Designing a minibinder against TsaE

A tyrosine sits on a loop of the bacterial protein TsaE, just ahead of a strand whose backbone is available for pairing. TsaE helps make the tRNA modification threonylcarbamoyladenosine, and here it is the target of an 85-residue minibinder. Every structure below is modeled, and every verdict on binding is a prediction drawn from those models, not a measurement.

The target sequence: MEFTSRAEQDTIALAQKLSGALRAPAQNRAIIILLSGTLGMGKSVFARALIRALCNNETMDVPSPTYTLVQQYEADDITLRHFDLYRLEDPEEVYELGWEEALSEGISLIEWPERLGDDLHTPHLHITITSQDENTRKLTMTAAGDLYTDLLGLLAA

The starting design: MRGGLRLILLFPGPFNPEMREAARAAEEALREYFERVEAEGVSEEKFVIRFRVRPDADPREAQRRAEELLEELDRLLERFERERR

Co-folded model of the target and the binder:
């Protein structure tokens, strides 16, 4: 499934729509979202918008990860985790960052998911952001598992 | 919304008594930004620092302070290793 973003506001609106679809399933199961894309493609805009929407606070600061590998937020009864695995050296280190908890509950947004290796068998939504031109981005969403197939159906409606 | 921000940082150095004391002292020195600072060894050469950011603290400034702490720990580790040799 593909979405076209012609301005940052389009990317923000898509993140907000996704956040609305995530709240109910997140009450009862872990939600895993992988976010891929090259530098400057709008990953930060999407990630920030999603976190703000899930936390119901559109003015909150969402710091960019640098040395920080995980930022954890509490959104009512849902734990939201933002992983940036760029600095992860060994996939097994992710378990020291709360990965087992992330697989059991809450919503996790993972940047640089390639650092986890090829063995991610957990159901997930994979979002890839690519450039179509200087001001236009393509967001490609791929579902792995029935939950995420259903979520994509809600986003298309 | 009652959002609490937690930051998790990985330090590439041993969790020795000096690093434990530095982490403990950081909780007091940075209490304006963090209500909790905890550190835990994960291997011989790495430890994790977990920060719970105060709800009324500026999250961007809090993250900057946490990263400055890691830079200070790195300098302490380098000095400690030189003095052993």
């Amino acid at each position: 499934m593909e979405f076209t973003s012609r301005a940052e506001q389009d990317t923000i609106a898509l993140a907000q729509k996704l956040s609305g679809a995530l709240r109910a399933p997140a009450q009862n199961r872990a939600i895993i979202i992988l976010l891929s894309g090259t530098l400057g493609m709008g990953k930060s805009v999407f990630a920030r918008a999603l976190i703000r929407a899930l936390c119901n606070n559109e003015t909150m600061d969402v710091p960019s990860p640098t040395y920080t590998l995980v930022q954890q937020y509490e959104a009512d009864d849902i734990t939201l985790r933002h992983f940036d695995l760029y600095r992860l050296e060994d996939p097994e280190e992710v378990y020291e960052l709360g990965w087992e908890e992330a697989l059991s509950e809450g919503i996790s947004l993972i940047e640089w998911p390639e650092r986890l290796g090829d063995d991610l068998h957990t159901p997930h939504l994979h979002i890839t952001i690519t450039s179509q031109d200087e001001n236009t981005r393509k967001l490609t969403m791929t579902a792995a598992g029935d939950l995420y197939t259903d979520l994509l159906g809600l986003l298309a409606a | 919304m009652r959002g609490g921000l937690r930051l998790i940082l990985l330090f590439p150095g041993p969790f020795n008594p000096e690093m434990r004391e530095a982490a403990r002292a950081a909780e007091e020195a940075l209490r304006e930004y963090f209500e909790r600072v905890e550190a835990e060894g994960v291997s011989e050469e790495k430890f994790v620092i977990r920060f719970r950011v105060r709800p009324d603290a500026d999250p961007r400034e809090a993250q900057r302070r946490a990263e400055e702490l890691l830079e200070e720990l790195d300098r302490l580790l380098e000095r400690f290793e030189r003095e052993r040799r």

The binder lays its first strand alongside target residues L69 to Y73. Its second helix meets the target loop carrying that tyrosine, Y67, while binder K46 reaches the target's acidic E89 and E93. Each variant is made from the best design so far, the working design, and compared with it.

What happens when binder K46→R is paired with E67→D? The result is a predicted loss. K46 forms salt bridges with target E89 and E93, and binder E67 hydrogen-bonds to target T66 and the Y67 backbone. Both mutations preserve charge, yet the variant cannot be placed reliably on the target, so neither can be singled out.

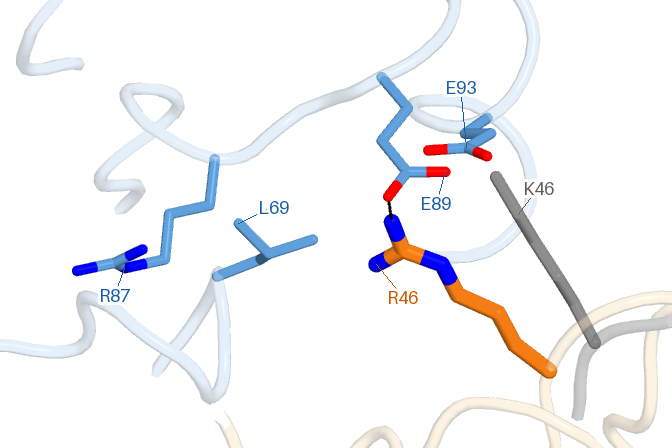
Binder K46→R, with the old side chain in gray, the new one in orange, and target L69, R87, E89 and E93 in blue. The close-ups each come from a single predicted structure, whose polar contacts are dashed; the description keeps to bonds found in a majority of the models.

How about G3→R with Q63→D? This variant is expected to be a weaker binder. Binder G3 only grazes target E74, but Q63 rests on target P63 and hydrogen-bonds to Q71 and the S64 backbone. Aspartate lacks glutamine's reach and its hydrogen-bond donor, which may matter, though the modeled complex is too uncertain to tell.

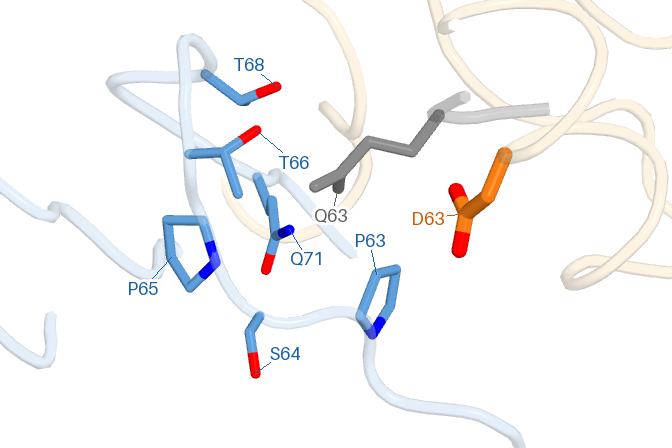
Q63→D, overlaid on the earlier design's pose, near target P63, S64 and Q71.

What do P12→H and L70→F do together? They bring a predicted gain, and both enter the working design. Where proline makes no lasting contact, H12 lies against target E89 and E93 and hydrogen-bonds to E93. F70 keeps leucine's contact with target Y67, now with an aromatic ring. Elsewhere, binder E71 gains a hydrogen bond to Y67, and K46 trades target E89 for D90. Either mutation could be responsible.

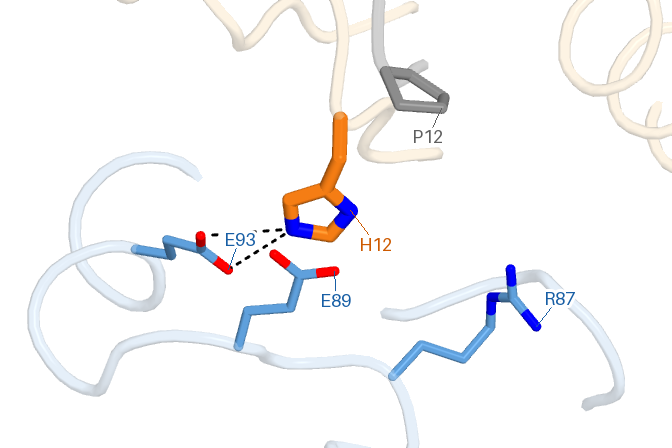
P12→H beside target R87, E89 and E93.

Does the shift in branching of L10→I matter? It is computed to be unfavorable. The side chain keeps target L69 but exchanges E93 for L97. Binder I8 loses its backbone hydrogen bond to target V70, and K46 its salt bridge to D90, although binder R50 gains one to E96. Branching close to the backbone may disturb the strand pairing.

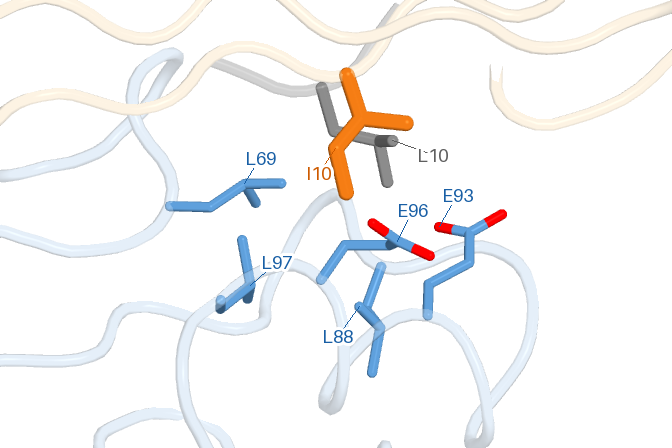
L10→I among target L69, E93 and L97.

What does binder E67→D do alone? It gives a large predicted gain and is carried forward. Glutamate hydrogen-bonds to target T66 and leans on Y67, whereas aspartate bonds to the backbone of T66, Y67 and T68, and to the T68 side chain. The shorter residue probably seats its carboxylate better against the loop's backbone amides. This casts suspicion on K46→R in the earlier pairing, though the surrounding design has since changed.

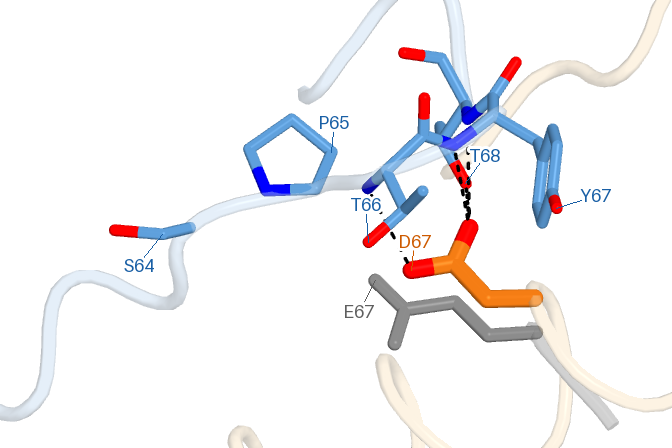
Binder E67→D at the target loop from S64 to T68.

How does the interface respond to R2→K and I8→W? Predicted binding is essentially unchanged, so the working design stays. Binder position 2 only brushes the target with either residue. Tryptophan, for all its bulk, keeps isoleucine's backbone hydrogen bonds to target L69 and V70 and its side-chain contacts with V70 and L97.

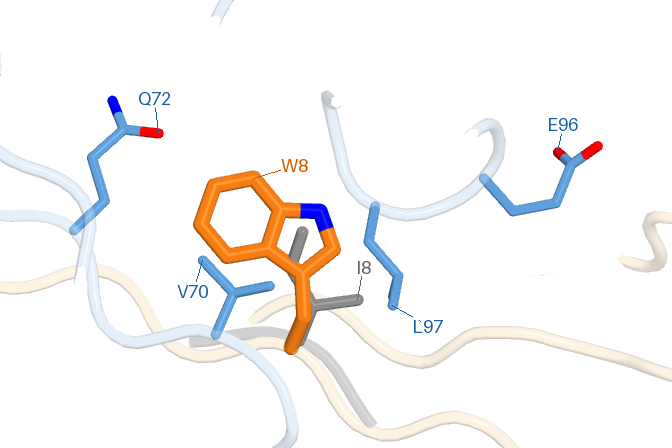
I8→W with target V70, Q72, E96 and L97.

What if K46→Y and Q63→W add aromatic rings to the binder? The pair is computed to be strongly unfavorable. Y46 touches target E93 and E96 but cannot replace lysine's salt bridges to D90 and E93. W63 lies against target T68 and Q71 without glutamine's hydrogen bonds to them, and binder E71 loses its bond to Y67. Trading polar partnerships for bulk is a plausible cause.

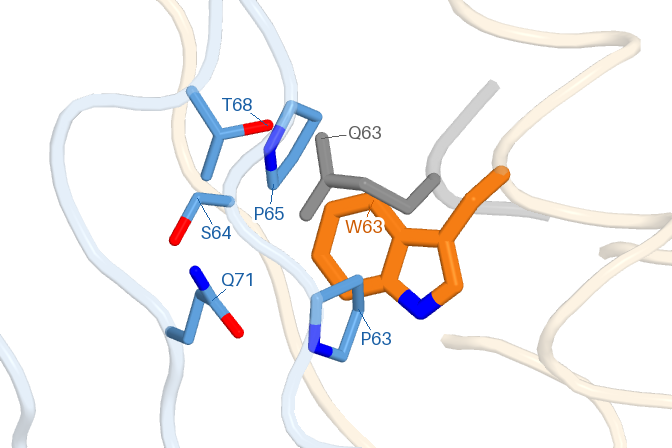
Q63→W near target P63, P65, T68 and Q71.

And the small change I8→L? The variant is expected to be a weaker binder. Leucine preserves the backbone pairing and the contact with target L97, but its side chain no longer meets V70. Since isoleucine and tryptophan both touch V70 and fare alike, that contact seems to count for more than size.

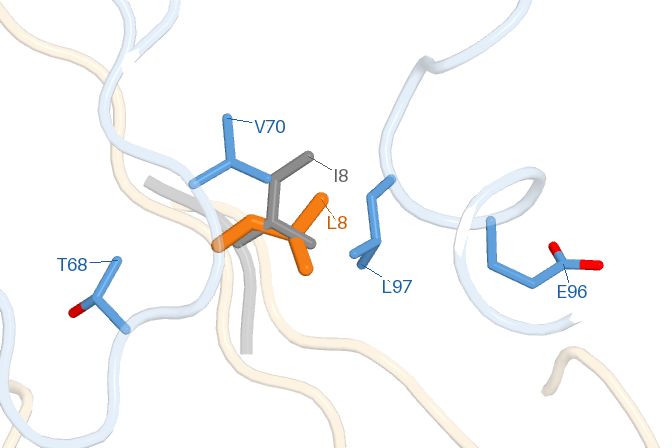
I8→L with target T68, V70 and L97.

What comes of G3→P together with Q63→S? This combination is computed to be favorable and becomes the working design. Unlike glycine, P3 nestles against target C55, M60 and A75, and neighboring binder G4 gains a backbone hydrogen bond to target E74. S63 keeps target P63 but gives up P65 and the hydrogen bonds to T68 and Q71, and binder M1 loses its contacts. Proline may help extend the strand pairing, but its share is not isolated.

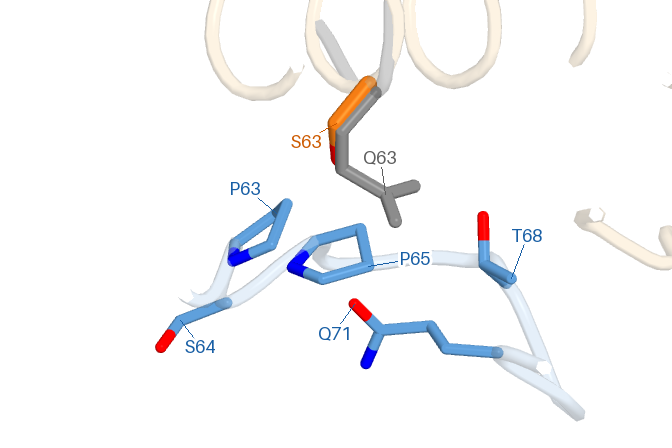
Q63→S near target P63, P65, T68 and Q71.

Do R6→L and V37→I make a difference? The prediction is about level, and neither is kept. Binder L6 adds a side-chain contact with target Q72 while retaining arginine's backbone hydrogen bond to it. Binder position 37 has no consistent contact with the target either way.

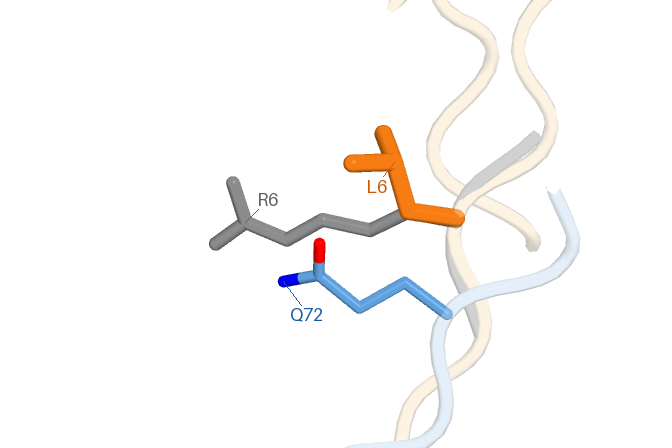
R6→L beside target Q72.

What about R6→S with L7→M? These are computed to be roughly neutral, leaving the working design as it is. S6 still pairs with the backbone of target Q72, while M7 keeps target T68 and lets go of Q71. Binder position 6 appears to contribute mainly through its backbone, which arginine, leucine and serine all supply.

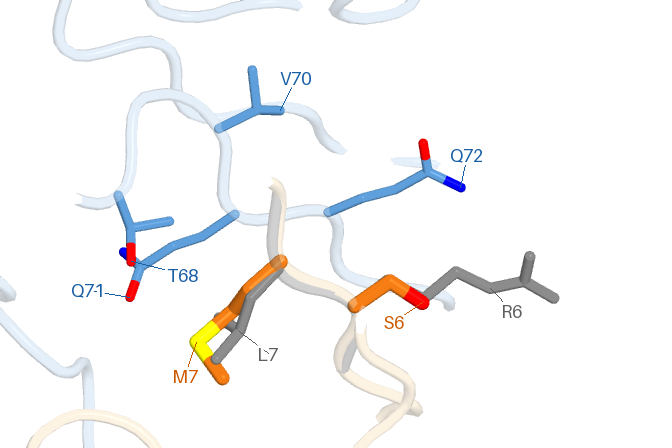
L7→M and R6→S alongside target T68, V70, Q71 and Q72.

How do the tyrosines of H12→Y and K46→Y fare? They produce a large predicted loss. In the working design, H12 hydrogen-bonds to target E93, and K46 pairs its charge with D90 and E93. The variant has no trustworthy bound arrangement to inspect, but removing a positive charge from beside this acidic patch could be costly.

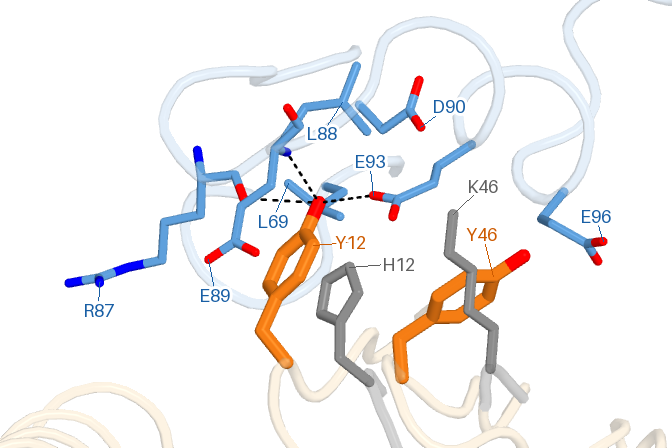
H12→Y and K46→Y near target E89, D90, E93 and E96.

What if S63→N and D67→E lengthen side chains on the binder's helix? The variant is expected to be a much weaker binder. N63 adds hydrogen bonds to target S64, T68 and Q71. Binder E67 keeps the backbone bonds to target T66 and Y67 but loses touch with P65, and K46 loses its salt bridge to target D90. These contacts do not explain so large a drop, though its direction agrees with the earlier preference for aspartate.

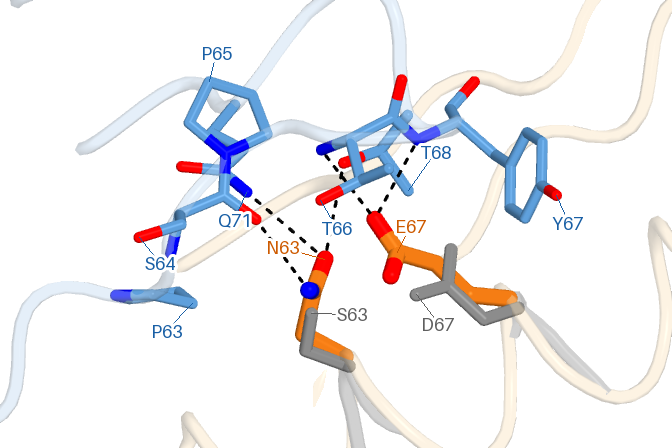
Binder D67→E and S63→N with target P63 to T68 and Q71.

Where does H12→K with D67→Y lead? It leads to a large predicted loss. The pair replaces the histidine that bonds to target E93 and the aspartate that holds the backbone of T66 and Y67. A bulky tyrosine is unlikely to mimic that small carboxylate, but with no dependable model of the complex, the cause remains open.

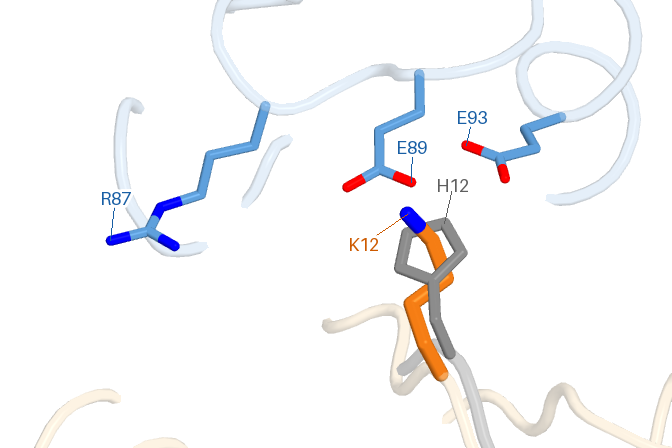
H12→K beside target R87, E89 and E93.

What is the effect of V42→N and V48→I? Together they are computed to be highly unfavorable. Binder V42 sits against target E96, which V48 only skims, and the variant's placement is uncertain. Such modest contacts say little about the result. Both valines lie in strands, so the mutations might unsettle the binder's own sheet.

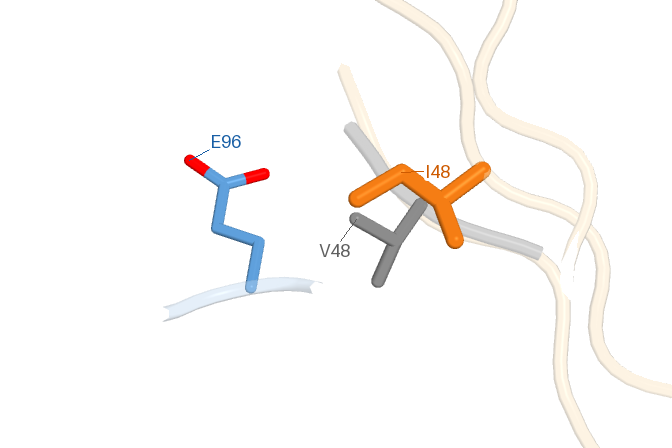
V48→I near target E96.

How does P3→K with L9→I turn out? A much weaker binder is expected. K3 touches target E74 in place of proline's C55, M60 and A75, and I9 keeps target T68 but loses Y67. The backbone bond from binder G4 to E74 also disappears, as does the contact of L10 with target L69. The strand seems to loosen at both ends, and either mutation may contribute.

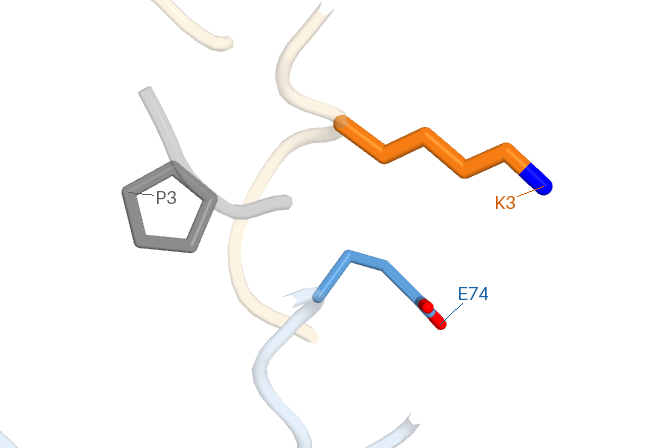
P3→K near target E74, with the old binder overlaid on the new pose.

The best design overall carries G3→P, P12→H, Q63→S, E67→D and L70→F. It shows a large predicted gain over the start, and its interface is modeled with confidence.

Its sequence: MRPGLRLILLFHGPFNPEMREAARAAEEALREYFERVEAEGVSEEKFVIRFRVRPDADPREASRRADELFEELDRLLERFERERR

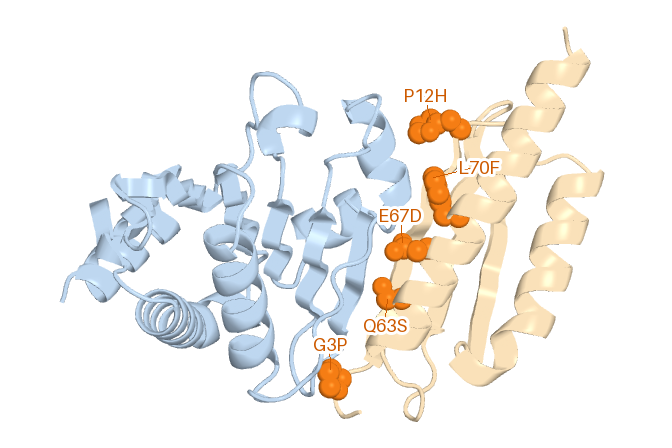
The whole final complex, with the target in pale blue, the binder in pale orange, and side chains that differ from the start as orange spheres.

The predictions favor a binder that pairs a strand with target L69 to E74 through the backbones of G4, R6 and I8. The side chain at binder position 6 can vary, while position 8 does best with a hydrophobic residue that reaches both target V70 and L97. Leucine is preferred to isoleucine at position 10. Proline at 3, against target M60, and leucine at 9, against Y67, belong to the best design, though neither is tested alone.

At the target's tyrosine loop, the clearest predicted preference is a short aspartate at binder position 67 to accept backbone hydrogen bonds, with F70 and E71 against the tyrosine and a small serine at 63. The acidic patch around target E93 appears to suit histidine at binder position 12 and lysine at 46. The predictions argue against combinations that swap these polar residues for large aromatics or alter the valines at 42 and 48, and against assuming that a near-identical side chain will fit as well.